Side-chain choices for a nanobody against a HIT family protein

An aspartate near the start of a helix, with a glutamate right beside it, gives this site on a HIT family protein a distinctly acidic edge. Elsewhere the site offers a cluster of isoleucines and several loops with accessible backbone.

Target sequence: MATIFSRIIAGEIPCYKVAENDKFFAFLDINPLVKGHTLVVPKQEVDYIFDLSDEDLAAMHVFAKQVARAIEKAFPCKKVGEAVIGLEVPHAHIHLIPIQKESDMLFSNPKLKLSDEEFKSIAQAINSSL

Starting nanobody: QLQLQESGPGLVKPSETLSLTCTVSGGPVLKDGYIDGWIRQPPGKGLEWIGHISDSGSTSYNPSLENRVTISVDTSKNQFSLKLSSVTAADTAVYYCARVDIYEYYSDHRGQGTLVTVSS

Structure prediction before any mutation:
């Protein structure tokens, strides 16, 4: 059965899309730690990020860098934090999180409840900054 | 308990407008924290999200269809509707209305679906 991220990539489920290329897809996390929290995923359905080929793993990080640069332009932050966890969804993903301090990266923090309009605005701001 | 039911003509002529209505029961249309929208599945193909309307009344459409799609709401009838203009045979599909929690993709509720055929 296809993962939730594969269904998003296929257009079966709506998402707040940020960026895309031939192999990778970026969209907003709907349970974000902060505004601009973005997920980068391979279109290929691979559960564990370290099961990607060396080439694809490297390309994924290059794509993630492009997205991170756009996030920096769209949101005032000290840096974009990067994390790979991957226990909840069996589809490799990189978290890109605009942070001011290290505690912004605590995944136990309360998640923001943004409106559909706020999510759309954030995605547009990042996309426009690519 | 929430229920969504599609209604409308099963046959539409080419170049005309496909018009479907979704009746919502067990809760209001335009519920806070949800989006109401339309999905279709052409024969032998995957599901395709068409568009949605949020609780604020703001619409969002699939870019491949956006010039031909209108989604609207009638709160007095607790309904939301799809209009797809200038249809061709490529628009033949099973059409579903759906409600999605914007914070939980696994919680989508769909109607049973209705086949719409575009044919002379």

All structures and effects on binding described here came from computation, and none was measured in an experiment. Residues are numbered sequentially along each chain, not by an antibody scheme.

In the starting model, that aspartate, target D116, lay against binder I35 of CDR1 and S54 of CDR2. CDR2 also met target E117 and K120, while CDR3 reached the isoleucines and the loop around target L114. In the binder's framework, L47 rested on target E12, and W49 lay against target P14 and made a backbone hydrogen bond with G11. Each trial was compared with the parent, meaning the best design up to that point.

Trial 1 made the replacement S54Y in CDR2, and predicted binding was greatly reduced. The serine had sat against target D116 and hydrogen-bonded to E117, whereas the tyrosine variant could not be placed reliably. An aromatic ring may simply be too large this close to the helix.

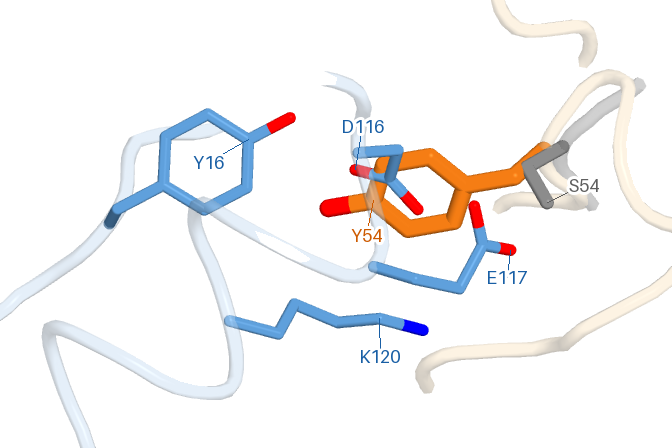
S54Y overlaid on the parent's pose near target D116 and E117, with the old side chain gray, the new one orange and target residues blue. These views use one predicted model apiece and draw its polar contacts as dashes; the description keeps to bonds found in a majority of the models.

Trial 2, E104D in CDR3, left predicted binding essentially unchanged. Both acids only grazed target I30, so removing a methylene probably mattered little. Elsewhere, binder I35 lost its contact with target D116, and binder D55 no longer sat near the like charge of target E117. The parent was kept.

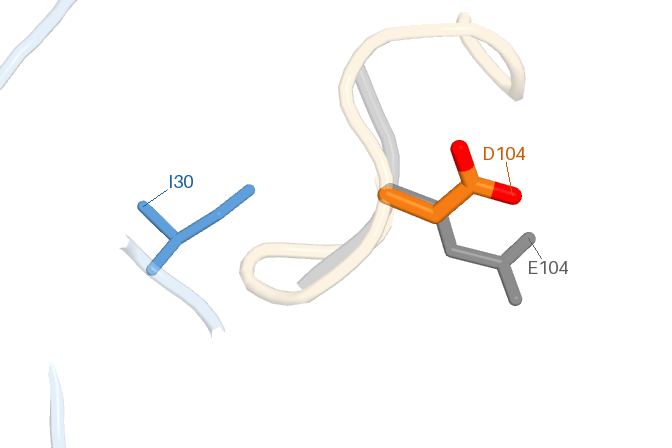
E104D beside target I30.

Trial 3 combined S58Y and S60T in CDR2, which sharply reduced predicted binding. Binder S58 had leaned on target E117 and hydrogen-bonded to K120, a residue that binder S60 only brushed. No dependable pose emerged for the variant. Added bulk along the helix is a plausible cause, but neither replacement can be blamed individually.

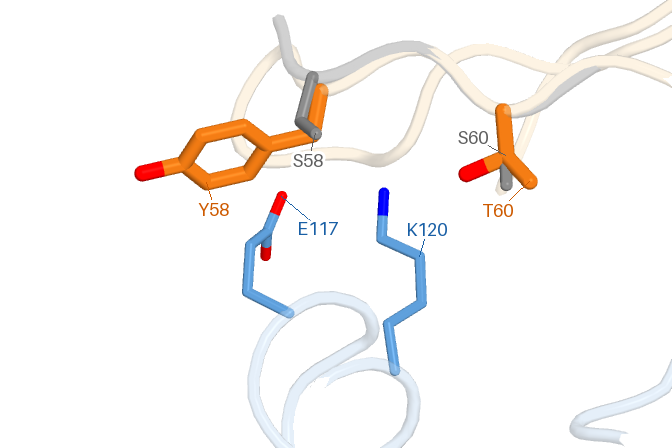
S58Y and S60T overlaid on the parent's pose, with target E117 and K120.

In trial 4, E104V and Y105W went into CDR3 together, and predicted binding was greatly reduced. Binder Y105 had nestled among target I4, I8, I13 and I30, while E104 was peripheral. The variant had no trustworthy placement. Tryptophan may fit that hydrophobic cluster poorly, or the branched valine may have disturbed the loop.

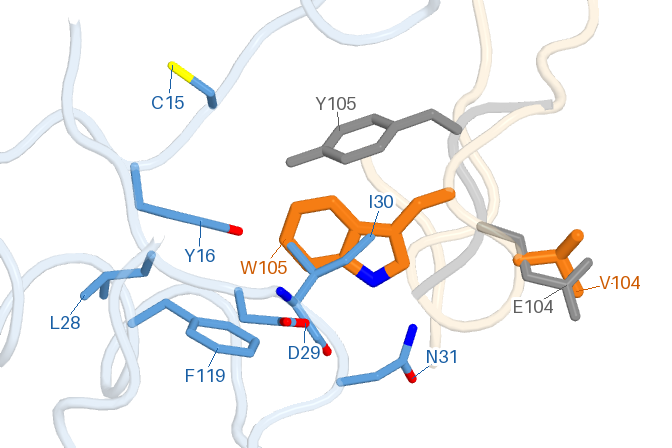
E104V and Y105W overlaid on the parent's pose, near target Y16, L28, I30 and N31.

Trial 5 put Y103R into CDR3 and reduced predicted binding. The tyrosine had lain against target K113 and L114, hydrogen-bonding through its side chain to the L114 backbone and through its own backbone to target N31. With arginine the pose was uncertain. A flexible, charged chain probably cannot reproduce the geometry of a ring tipped with a hydroxyl.

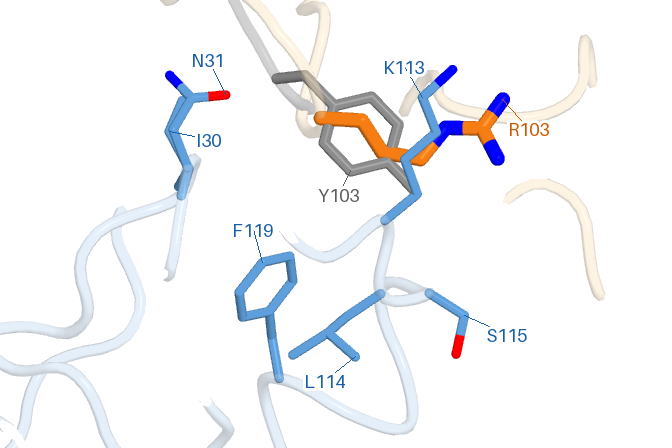
Y103R among target N31, K113, L114 and F119.

With Y105S in trial 6, predicted binding was reduced by a wide margin. Serine has little nonpolar surface to offer the target isoleucines that surrounded this CDR3 tyrosine, and no convincing complex was modelled. This single replacement suggests that filling the cluster matters a great deal.

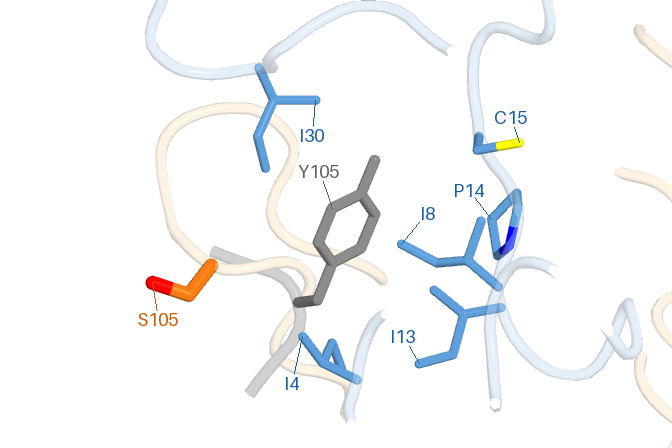
Y105S overlaid on the parent's pose, among target I4, I8, I13 and I30.

Trial 7 introduced V100L in CDR3, and predicted binding improved. Valine had made no consistent contact with the target, whereas leucine reached target P14. One more carbon apparently let the side chain meet the nonpolar proline ring, a contact that brings no polar group needing a partner. This variant became the parent.

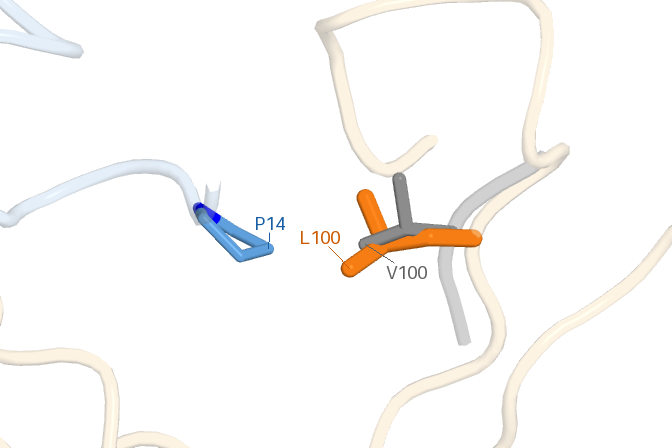
V100L beside target P14.

Trial 8, S56K in CDR2, improved predicted binding. The serine's hydrogen bond to target E117 gave way to a lysine lying against the same glutamate. A longer side chain and a positive charge plausibly suit this acidic edge, although no salt bridge was seen. K56 was carried forward alongside L100.

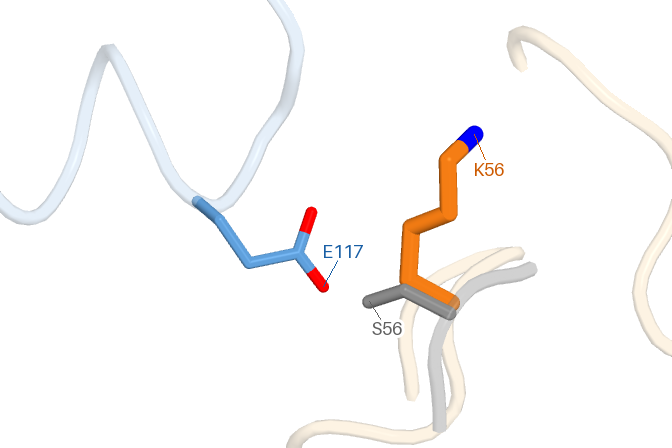
S56K beside target E117.

Trial 9 paired H52R with T59Y in CDR2, and predicted binding was strongly reduced. In the parent, binder H52 hydrogen-bonded to target D116, and the backbone of binder T59 to target K120. The variant found no reliable pose. Arginine might look attractive opposite an aspartate, but either larger side chain could have upset these short-range bonds.

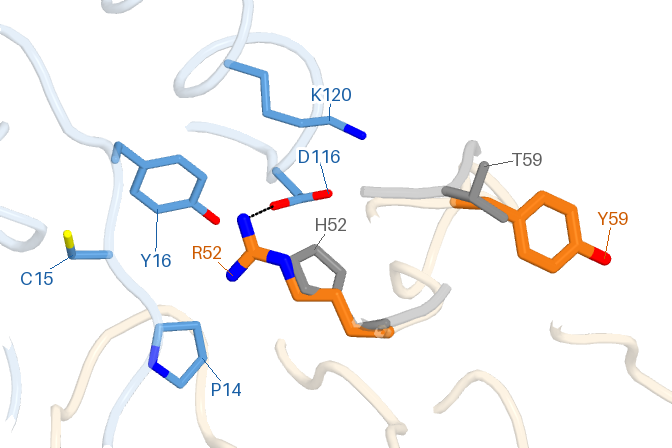
H52R and T59Y with target P14, Y16, D116 and K120.

I102T in CDR3, trial 10, greatly reduced predicted binding. The parent's isoleucine rested against target D116 and F119, while threonine merely skimmed target I30. Binder H52 gained contact with target P14, but binder Y103 lost its hydrogen bond to target L114, and binder Y105 lost contact with target I8. The isoleucine may therefore help position the neighbouring tyrosines.

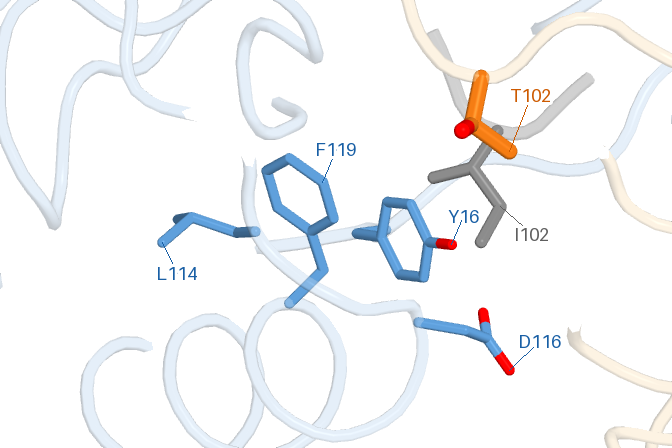
I102T near target Y16, L114, D116 and F119.

Trial 11 made the CDR3 replacement Y103F, and predicted binding was sharply reduced. Phenylalanine kept the backbone hydrogen bond to target N31 and the contacts with K113 and L114. The only interaction lost was the hydroxyl's bond to the target L114 backbone. That points to an important role for this bond, which also fits the earlier loss with arginine.

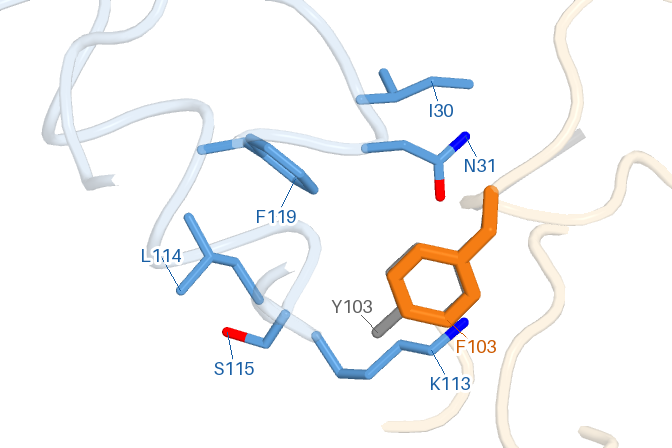
Y103F with target N31, K113 and L114.

Trial 12 tested I102Y in CDR3, with a large reduction in predicted binding. Tyrosine still touched target D116 and now lay against target Y16 and hydrogen-bonded to it, but the F119 contact disappeared. Binder D108 gained a salt bridge with target R7, while binder K56 came away from target E117. Such scattered changes suggest that the ring shifted the fit in a way the new bonds could not repay.

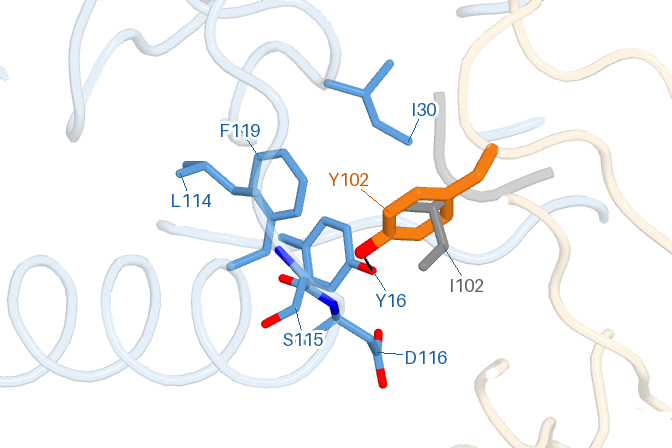
I102Y near target Y16, I30, D116 and F119.

In trial 13, S54D in CDR2 reduced predicted binding. Aspartate stayed against target D116, putting two negative charges together, and the hydrogen bond to target E117 was lost. Binder K56 also lost its contact with E117. Repulsion probably added to the cost of giving up the small hydrogen-bond donor.

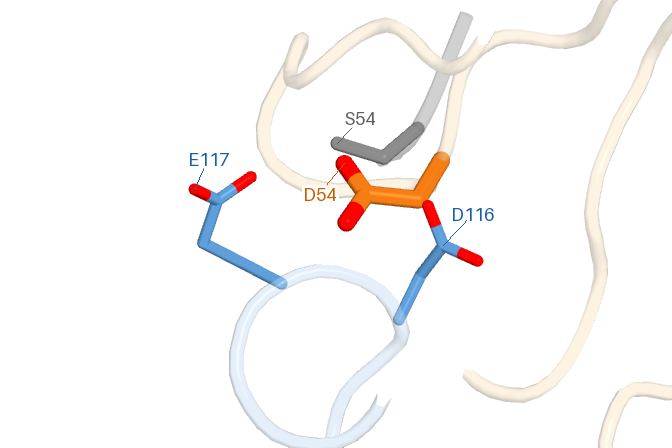
S54D beside target D116 and E117.

After D55K in trial 14, predicted binding was about unchanged. This CDR2 aspartate had been close to the like charge of target E117, and lysine made no lasting contact in its place. Removing an apparent repulsion brought no clear benefit, perhaps because water already screened it. The parent retained D55.

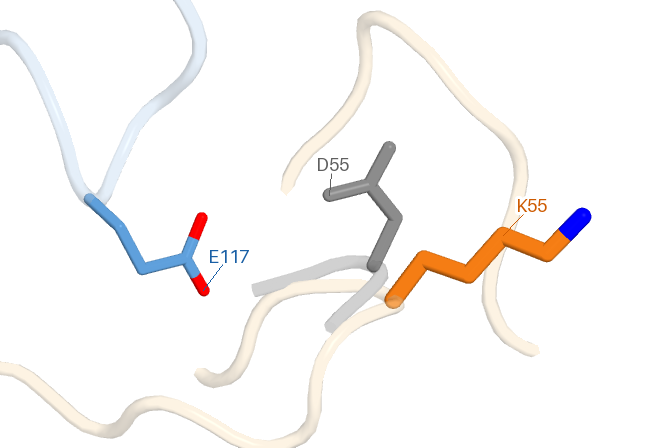
D55K near target E117.

Trial 15 combined I102F and Y106F in CDR3, and predicted binding was greatly reduced. In the parent, binder I102 met target D116 and F119, and binder Y106 met target I4. The variant could not be positioned with confidence. Trouble with a ring at position 102 would agree with I102Y, though a cost from Y106F cannot be excluded.

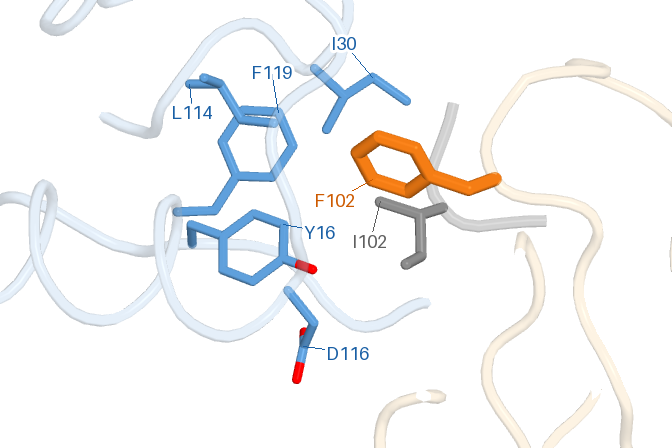
I102F overlaid on the parent's pose, near target Y16, D116 and F119.

Trial 16, S54K in CDR2, strongly reduced predicted binding. The serine's contacts with target D116 and E117 gave way to a model with no credible pose, even though lysine's charge complements both acids. Since aromatic, acidic and basic replacements all did worse, the likely need here is for a small side chain that can donate a hydrogen bond.

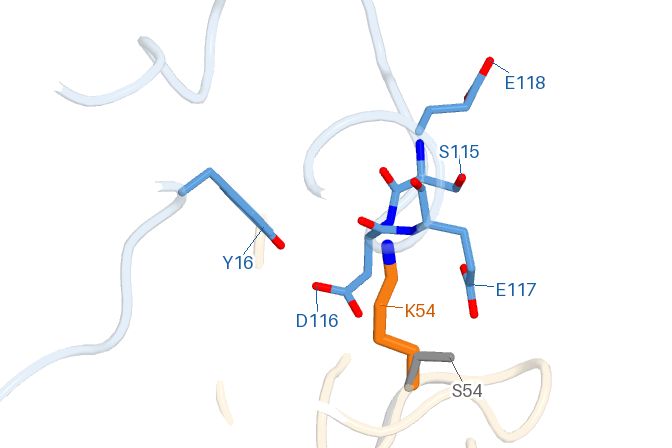
S54K overlaid on the parent's pose, near target D116, E117 and E118.

Trial 17 joined S58N in CDR2 with E104D in CDR3, and predicted binding improved. Asparagine, like the serine before it, touched target E117 and hydrogen-bonded to it, while binder position 104 still only grazed target I30. The contacts therefore do not explain the gain. E104D had been neutral alone, which hints at N58, but that was on an earlier parent. Both replacements were carried forward.

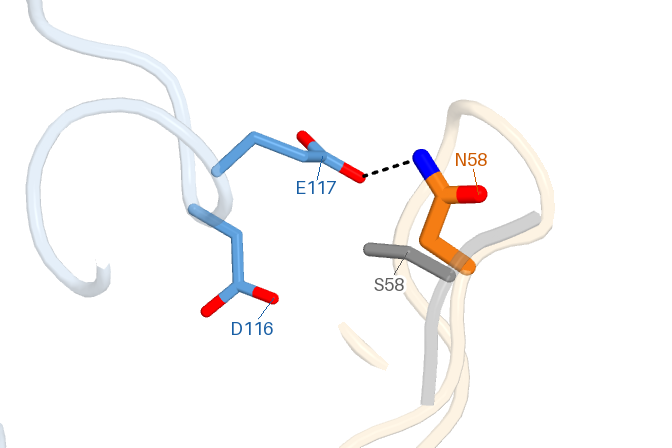
S58N beside target D116 and E117.

Trial 18 placed Y106I in CDR3, and predicted binding was reduced. Both side chains lay against target I4, so the contacts give no clear reason. A flat ring may cover that residue better than a branched aliphatic chain. The parent kept Y106.

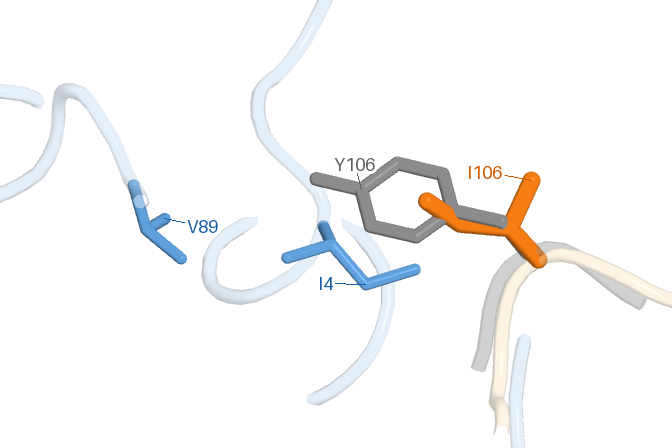
Y106I with target I4 and V89.

The best design overall was the one from trial 17, carrying S56K, S58N, V100L and E104D. Its predicted binding was greatly improved over the start, and its interface was modelled with confidence.

Its sequence: QLQLQESGPGLVKPSETLSLTCTVSGGPVLKDGYIDGWIRQPPGKGLEWIGHISDKGNTSYNPSLENRVTISVDTSKNQFSLKLSSVTAADTAVYYCARLDIYDYYSDHRGQGTLVTVSS

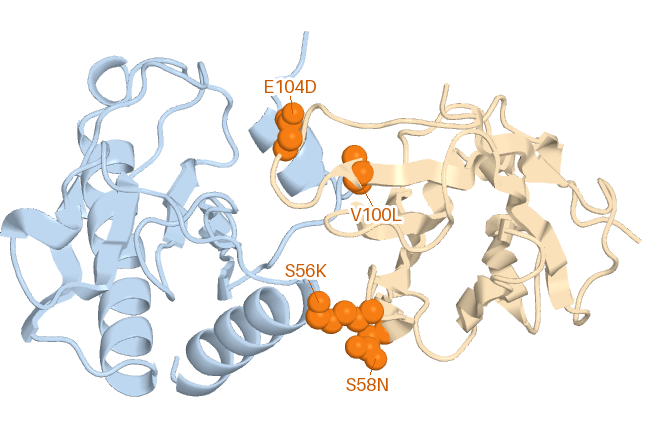
The whole final complex, with the target pale blue, the binder pale orange and the side chains that differ from the start as orange spheres.

For this target, the predictions favor a CDR3 with closely fitted hydrophobic and aromatic side chains. Binder Y105 fills the cluster of target I4, I8, I13 and I30, binder Y106 covers target I4, and a leucine at binder position 100 reaches target P14. Position 103 prefers tyrosine, apparently because its hydroxyl bonds to the target L114 backbone. Position 102 did best as isoleucine, possibly by supporting the loop, since it showed no steady target contact in the final model.

Opposite the target's D116, E117 and K120, the predictions favor a polar CDR2, with hydrogen bonds from H52, S54, N58 and S60 and a lysine at position 56. Binder I35, L47 and W49 also contribute contacts, though they were never varied. Positions 55 and 104 tolerated the single replacements tried there.

The predictions argue against shrinking binder Y105 to serine, removing the hydroxyl of Y103, trading the ring of Y106 for isoleucine, putting threonine or a ring at 102, and adding bulk or charge at 54. They also give no support to scattering positive charge across the acidic edge: in predicted binding, lysine helped at 56, made no clear difference at 55 and was very costly at 54.